User: The target is a polymerase nucleotidyl transferase domain-containing protein from the Terrabacteria group.

Target sequence: MLAVAEIADGVKEVAADYPVERIELFGSYAQNRATDNSDVDLLVEFTSLAVSLLTLSSLRRNLENRLGVSVDLVHLPLPEGSFLDVGETVMLYER

Starting nanobody, numbered sequentially along the chain: QVQLQESGGGLVQAGGSLRLSCAASGRTSSIKLMGWFRQAPGKEREFVAAITWDNGKTKYVDSVKGRFTISRDNSKNTVYLEMNSLKPEDTAVYYCGAILSYSDTNPYNTDGWYWGQGTQVTVSS

Folding the sequences together gives this model.
Amino acid sequence: MLAVAEIADGVKEVAADYPVERIELFGSYAQNRATDNSDVDLLVEFTSLAVSLLTLSSLRRNLENRLGVSVDLVHLPLPEGSFLDVGETVMLYER
Amino acid sequence: QVQLQESGGGLVQAGGSLRLSCAASGRTSSIKLMGWFRQAPGKEREFVAAITWDNGKTKYVDSVKGRFTISRDNSKNTVYLEMNSLKPEDTAVYYCGAILSYSDTNPYNTDGWYWGQGTQVTVSS
């Protein structure tokens, strides 16, 4: 199980190679309820609204490799009608 | 890689109650949200209720608000739907659904959802 500071360090290193505007942490890690089986849940906003699925997949895979845990990477803005209520977030990276 | 098994359906008189259960197995640690949809004969599957696994927030279709309650038991990887004041128009096959990524929360595109086999609910007048 990672500390939030360790997540932030890894996110900052990986995000520098991508057209990322910001990344925020949400879910169990952001609420200090994570376990050893918890995913790292991240919101990402890119510098452009048009981002390929390959870019998203590459970013998620590199984050997983750097952090050593499963990552759920959610691309902003959320689609209309989304059930997702992210709750409290922690800013990890901002351009 | 998650399997869903519904139970609790049946025949009930109008005004009656049923409690549906859906147990998840497999890759359950990645479940982000579970919910219920229903499909009446000749109609498309429609959203009924959902609960987020992380914080327990709920959402309902308007036609069931005040009558249906969704709940969860994280220790059993199970979601429940308590259905009260049942009406003949609630007659349908009820499907349990789950998502393993928050990117799949679009109710108009359920391609990323995992589904159970369904349980029949029949409400007679």

Expert: Every structure and binding effect discussed here is a computational prediction, not a measurement.

User: Binder Tyr102 in CDR3 rests against target Phe26, Asp41 and Leu84, with a backbone hydrogen bond to Asp72. Binder Asn106 grazes target Pro79 and Glu80. Would Y102E with N106A likely compromise the binder's hold?

Expert: Yes, it likely would. The variant has no reliable modelled placement. Putting a carboxylate near target Asp41 in place of a ring may be unfavorable, but neither replacement is isolated.

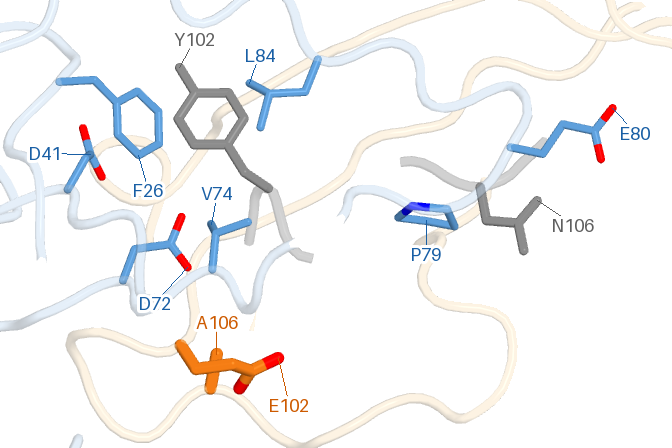
Y102E and N106A laid onto the earlier pose near target Phe26, Asp41 and Glu80, with old side chains gray, new ones orange and target residues blue. Each close-up shows one of several predicted models, with close polar atoms joined by dashes; the discussion ignores those that don't recur across predictions.

User: Binder Thr105 hydrogen-bonds to target Ser82 and lies against Phe83, bonding backbone to backbone. What's the binding outcome of T105S?

Expert: A predicted improvement, making this the running best. Serine keeps those contacts and adds a backbone hydrogen bond to target Ser82. Shedding the methyl may let the loops fit more closely.

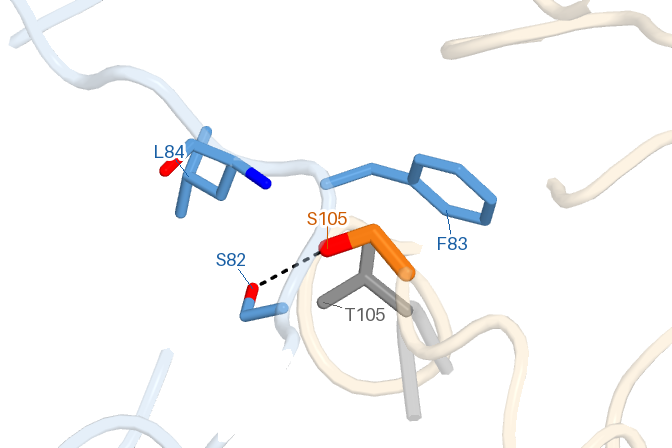
T105S beside target Ser82, Phe83 and Leu84.

User: Binder Tyr102 still meets target Phe26, Asp41, Asp72 and Leu84, while binder Tyr108 brushes target Gly81. I'm worried Y102L with Y108G might wreck binding. Should I be?

Expert: Yes, binding is predicted to worsen, and no dependable pose emerges. Leucine may be a poor substitute for a flat ring, though the glycine could also loosen CDR3.

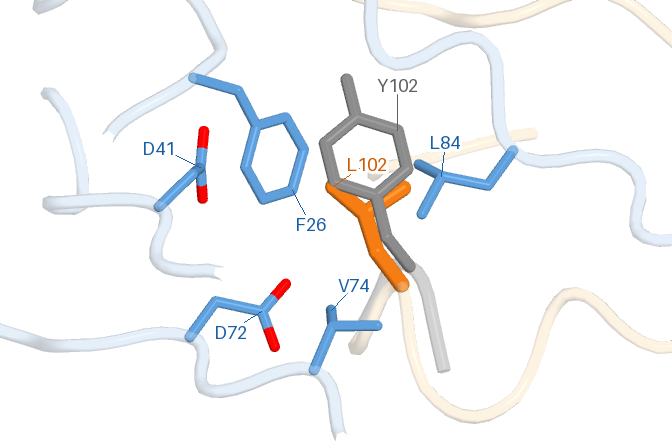
Y102L near target Phe26, Asp41 and Leu84.

User: Binder Ala50 in CDR2 touches target Phe83. How does A50I change affinity?

Expert: It probably leaves it unchanged, so the running best keeps alanine. Ile50 and binder Thr52 meet target Phe83, and CDR1 gains contacts. However, binder Phe47 leaves that ring and Ser105 loses its bonds to target Ser82, so the changes may cancel.

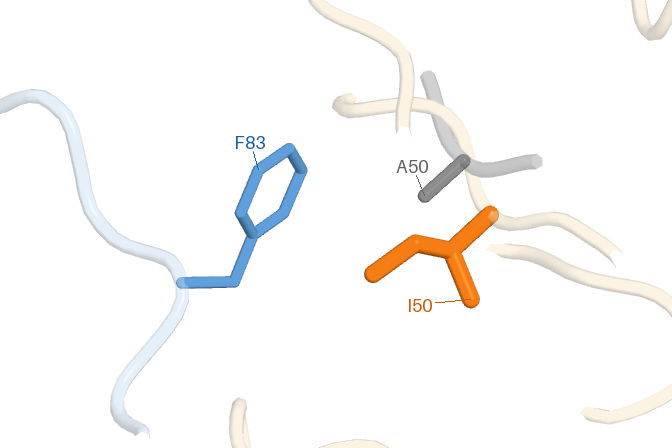
A50I beside target Phe83.

User: Binder Asp54 has a salt bridge and a backbone hydrogen bond to target Arg33, and lies near target Asp41. Binder Thr58 has no lasting contact. Is D54L with T58D a gain or a loss for binding, in your view?

Expert: A predicted gain, and both replacements join the running best. Leu54 keeps the backbone bond and nestles against target Gly27, Ser28, Gln31 and Arg33, while Asp58 stays unengaged. Binder Asn55 gains hydrogen bonds to target Gln31 and Asp85, as does binder Ser30 to target Asp39. Better packing and less charge repulsion plausibly outweigh the lost salt bridge, although T58D may contribute.

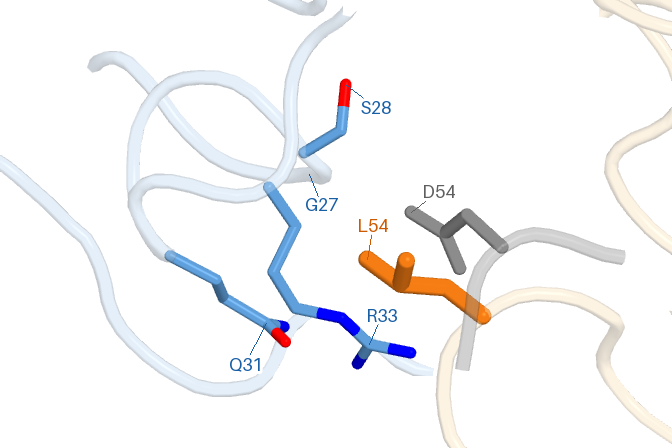
D54L among target Gly27, Ser28, Gln31 and Arg33.

User: Binder Leu33 touches target Phe83, Asn55 bonds to target Gln31 and Asp85, and Ser105 holds target Ser82 and Phe83. Would L33I, N55Y and S105G together compromise the hold?

Expert: Yes, likely severely. Ile33 still meets target Phe83 and Tyr55 bonds to Gln31 and Asp85, but Gly105 has no stable contact, and binder Leu54 leaves target Ser28 and Gln31. Either loss could matter.

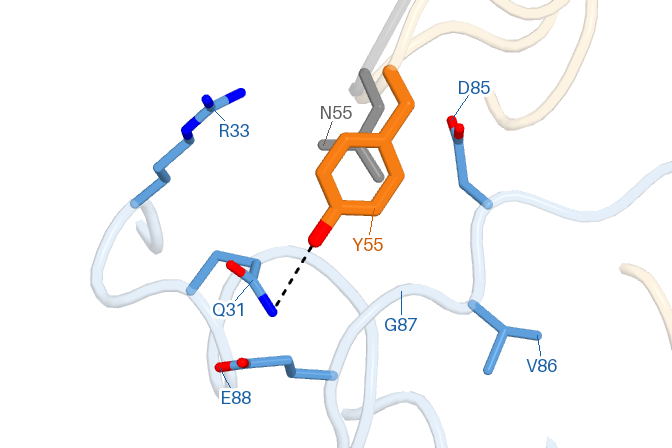
N55Y near target Gln31, Asp85 and Gly87.

User: Starting again from binder Leu33 on target Phe83, and Asn55 bonded to target Gln31 and Asp85, what's the outcome of L33F with N55W?

Expert: A large predicted reduction in binding. Phe33 reaches target Phe83 and Leu84, but Trp55 only leans on target Gly27. The added bulk apparently cannot make up for the lost hydrogen bonds.

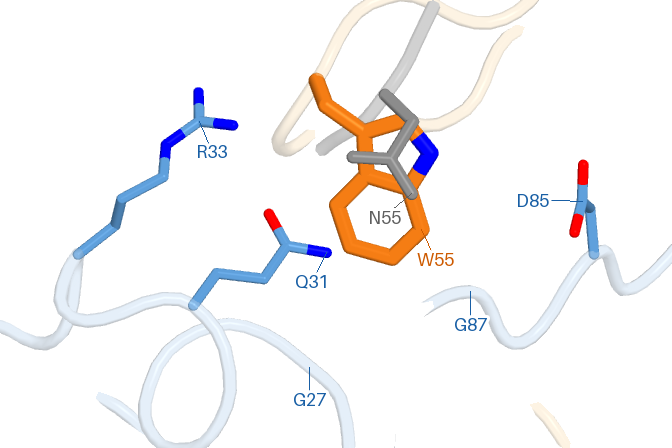
N55W near target Gly27, Gln31 and Asp85.

User: Binder Lys32 forms salt bridges with target Asp39 and Asp41, Ser103 bonds to the backbone of target Leu73, and Ser105 to target Ser82 and Phe83. Should I worry about K32R, S103T and S105P together?

Expert: Yes, binding is predicted to worsen sharply, with no trustworthy pose. Proline lacks a backbone NH and could disrupt the pairing with target Phe83, but the blame cannot be apportioned.

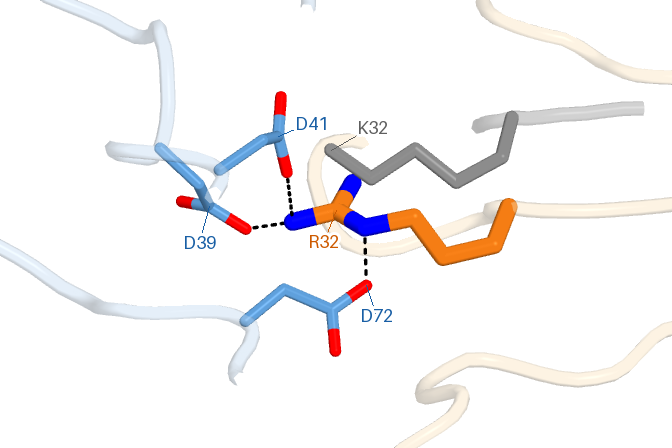
K32R beside target Asp39, Asp41 and Asp72.

User: Binder Ala50 contacts target Phe83, and Asn55 links target Gln31 and Asp85. How does A50I with N55W change affinity?

Expert: It probably lowers it. Ile50 touches target Phe83, while Trp55 rests on target Asp85 without either hydrogen bond. Since A50I alone looks neutral in an earlier design, tryptophan is the likelier cause.

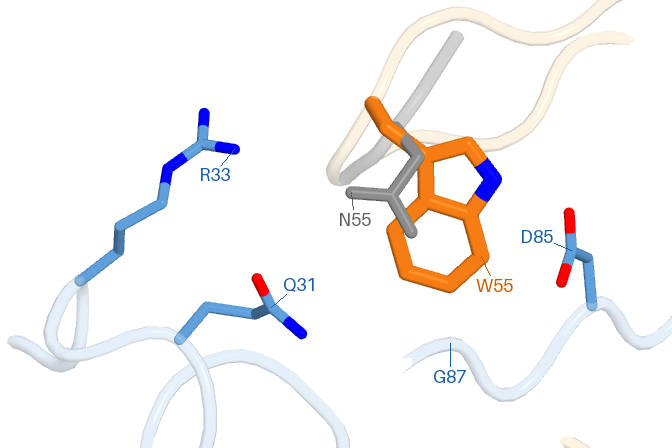
N55W near target Gln31, Arg33 and Asp85.

User: Binder Lys32 pairs with target Asp39 and Asp41, Ile99 has no persistent contact, and Ser103 bonds to target Leu73. Is the K32R, I99L and S103T variant a gain or a loss?

Expert: A large predicted loss, with no credible placement. Both variants combining K32R and S103T fare badly, suggesting that at least one of those sites resists extra bulk, though each variant carries a third replacement.

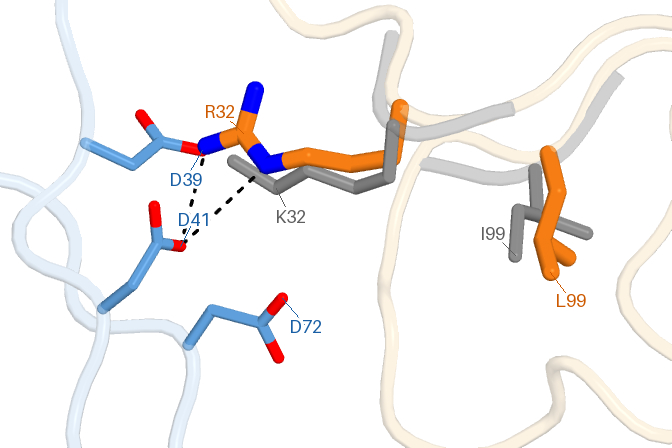
K32R and I99L with target Asp39, Asp41 and Asp72.

User: Binder Leu33 meets target Phe83, Leu54 lies along target Gly27, Ser28, Gln31 and Arg33, and Ser103 bonds to target Leu73. Would L33P, L54S and S103Y compromise the hold?

Expert: Yes, probably by a lot. The pose is too uncertain to read contacts from. Backbone strain from proline, reduced packing from serine and crowding from tyrosine are all possible.

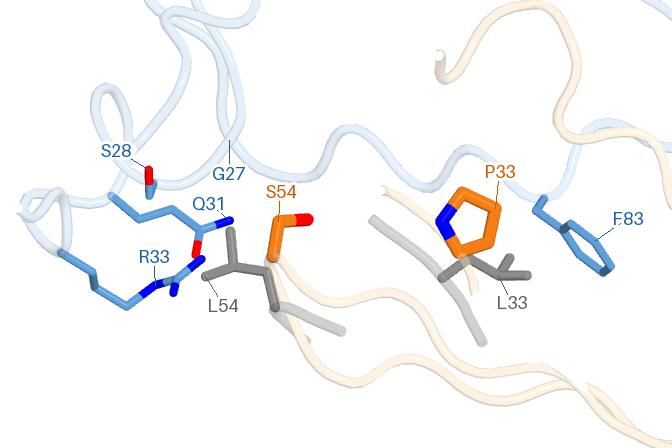
L54S and L33P with target Gln31, Arg33 and Phe83.

User: What's the binding outcome of N55W alone, replacing the asparagine that bonds to target Gln31 and Asp85?

Expert: A predicted reduction. Trp55 lies against target Gly27 and Val86 and makes neither bond. Binder Leu54 also loses target Gln31, and binder Lys57 stops pressing on target Asp85. A compact polar side chain seems to suit both this site and its neighbors.

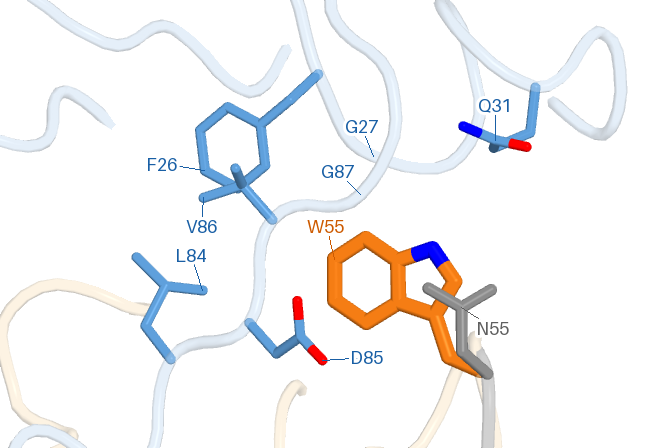
N55W near target Gly27, Gln31, Asp85 and Val86.

User: Binder Tyr102 sits against target Phe26, Asp41 and Leu84. I'm worried Y102I might wreck binding. Should I be?

Expert: Yes, predicted binding falls steeply, and the binder finds no convincing placement. This lone replacement suggests that hydrophobicity is not enough here, and that the site prefers a flat ring.

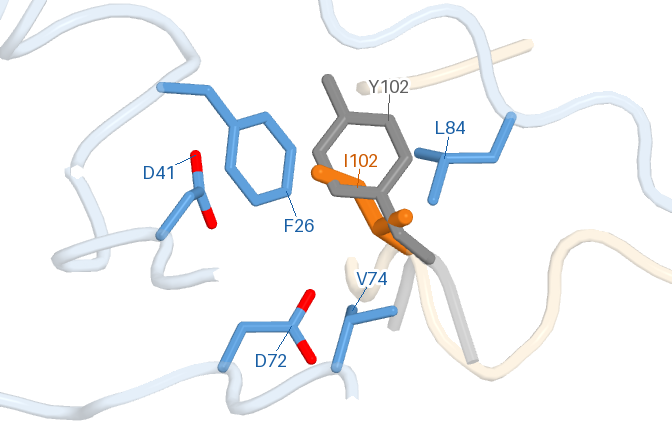
Y102I near target Phe26, Asp41 and Leu84.

User: Binder Leu33 in CDR1 touches target Phe83. How does L33F alone change affinity?

Expert: It probably lowers it. Phe33 keeps that contact, but binder Asn55 loses its bonds to target Gln31 and Asp85. The larger side chain may disturb how CDR2 sits.

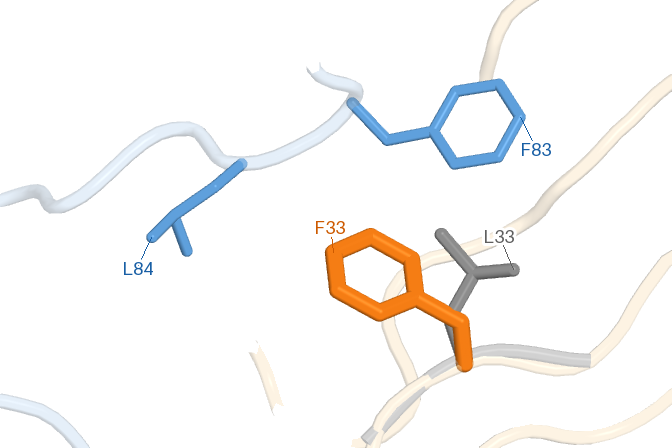
L33F beside target Phe83 and Leu84.

User: Binder Ser105 bonds to target Ser82 and the Phe83 backbone. Would you call S105Y a gain or a loss?

Expert: A large expected loss. Tyr105 still touches target Phe83, but the hydrogen bonds vanish. There is probably too little room for a ring where the backbones meet.

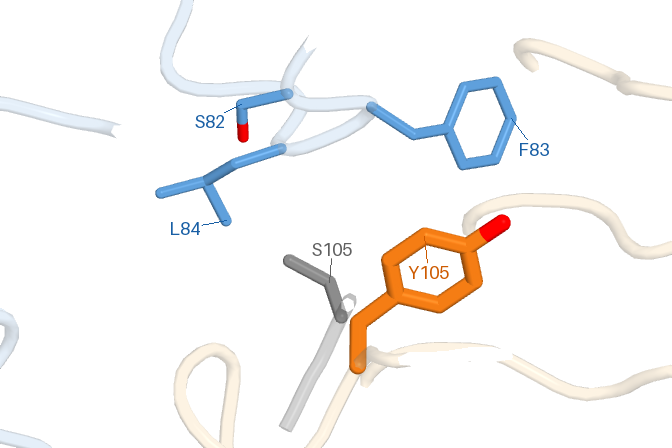
S105Y beside target Ser82, Phe83 and Leu84.

User: Binder Ser101 hydrogen-bonds to target Asp72. Would S101N compromise the hold?

Expert: Yes, it likely would. Asn101 only skims target Asp39 and Asp72, and binder Ser30 loses its bond to Asp39. The longer amide seems unable to reproduce the hydroxyl's geometry.

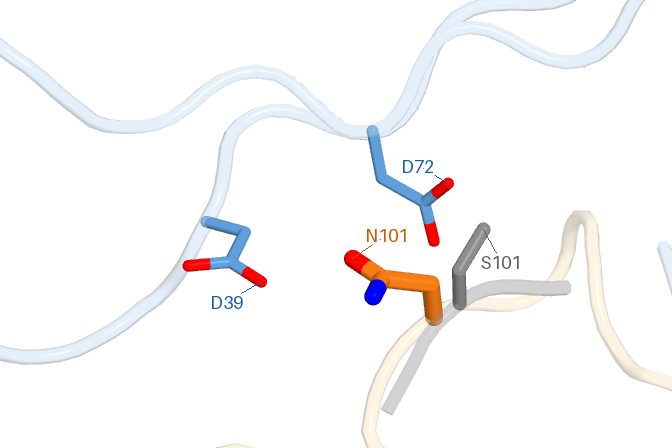
S101N near target Asp39 and Asp72.

User: Binder Asn55 bridges target Gln31 and Asp85, while binder Asn109 has no regular partner. What's the outcome of N55W with N109R?

Expert: A reduction in modelled binding. Trp55 touches target Gln31 and Val86 without hydrogen bonding, and Arg109 finds no partner either. The missing bonds are again a likely cause.

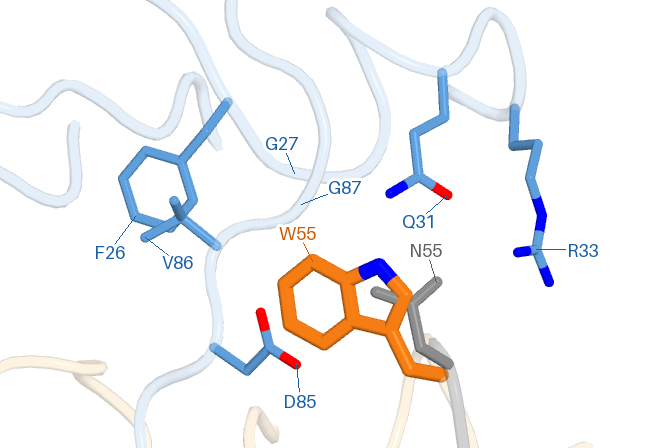
N55W near target Gln31, Asp85 and Val86.

User: Binder Ala50 touches target Phe83, Tyr102 meets target Phe26, Asp41, Asp72 and Leu84, and binder Asp104 has no sustained contact. Should I worry about A50I, Y102H and D104Y together?

Expert: No, they are predicted to enhance binding, and all three enter the running best. His102 keeps target Phe26, Leu84 and the backbone bond to Asp72, consistent with a preference for rings. Ile50 and binder Lys57 contact target Phe83, while Tyr104 remains unengaged. Binder Leu33 eases off Phe83, and Ser105 loses its bond to target Ser82. These contacts don't reveal which replacement brings the gain.

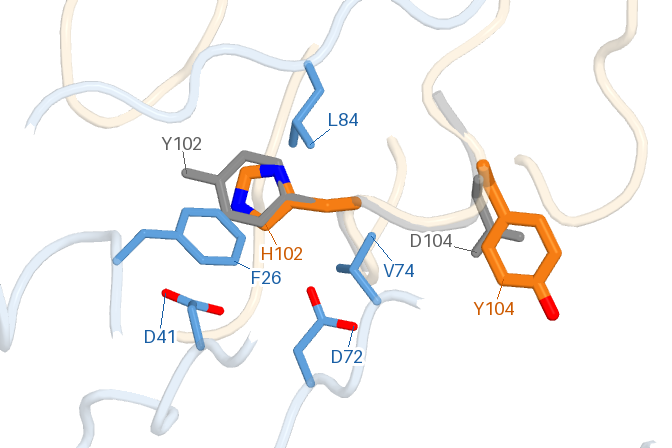
Y102H and D104Y with target Phe26, Asp72 and Leu84.

User: Binder Leu33 now only grazes target Phe83. How does L33F change affinity in this setting?

Expert: It probably lowers it greatly. Phe33 presses on target Phe83 and Leu84, and some contacts appear elsewhere, but binder Thr52 and Asn55 lose hydrogen bonds to target Asp85. Again, bulk here seems to unsettle CDR2.

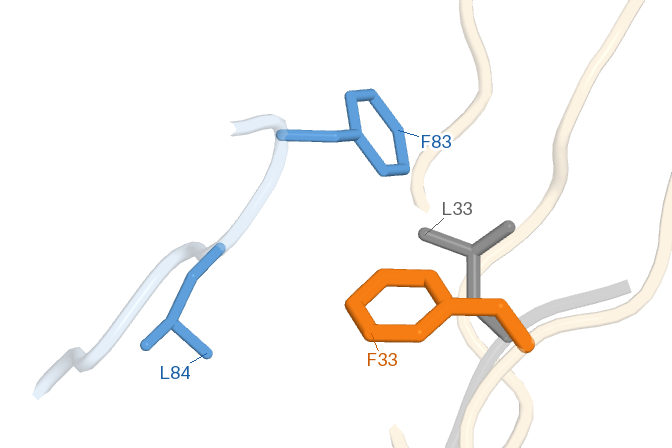
L33F near target Phe83 and Leu84.

User: Which design is best overall?

Expert: The one carrying A50I, D54L, T58D, Y102H, D104Y and T105S. It is predicted to bind far better than the start, with a confidently modelled interface.

Its sequence: QVQLQESGGGLVQAGGSLRLSCAASGRTSSIKLMGWFRQAPGKEREFVAIITWLNGKDKYVDSVKGRFTISRDNSKNTVYLEMNSLKPEDTAVYYCGAILSHSYSNPYNTDGWYWGQGTQVTVSS

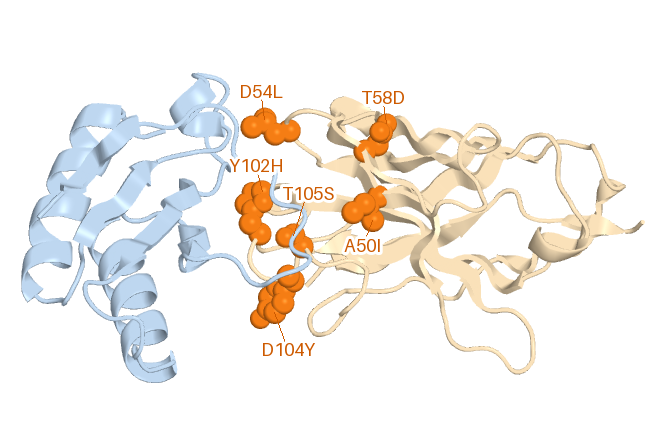
The whole final complex, with the target pale blue, the binder pale orange and side chains that differ from the start as orange spheres.

User: What does this target want from a binder?

Expert: The predictions favor surrounding target Phe83 with binder positions 50, 52, 57, 59 and 105. Alanine or isoleucine serves at 50, while 105 does best with a small serine that allows backbone pairing. Position 102 favors a ring, tyrosine or histidine, against target Phe26 and Leu84.

The target's acidic residues suit charged or compact polar partners: binder Lys32 for Asp39 and Asp41, binder Ser101 for Asp72, and binder Thr52 and Asn55 for Asp85. Leucine appears preferable to aspartate at binder position 54, though that evidence comes paired with T58D.

The predictions argue against aliphatic side chains at 102, bulky aromatics at 33, 55 and 105, asparagine at 101 and, less certainly, K32R with S103T. Extra packing tends not to help when it displaces the hydrogen bonds around target Asp85.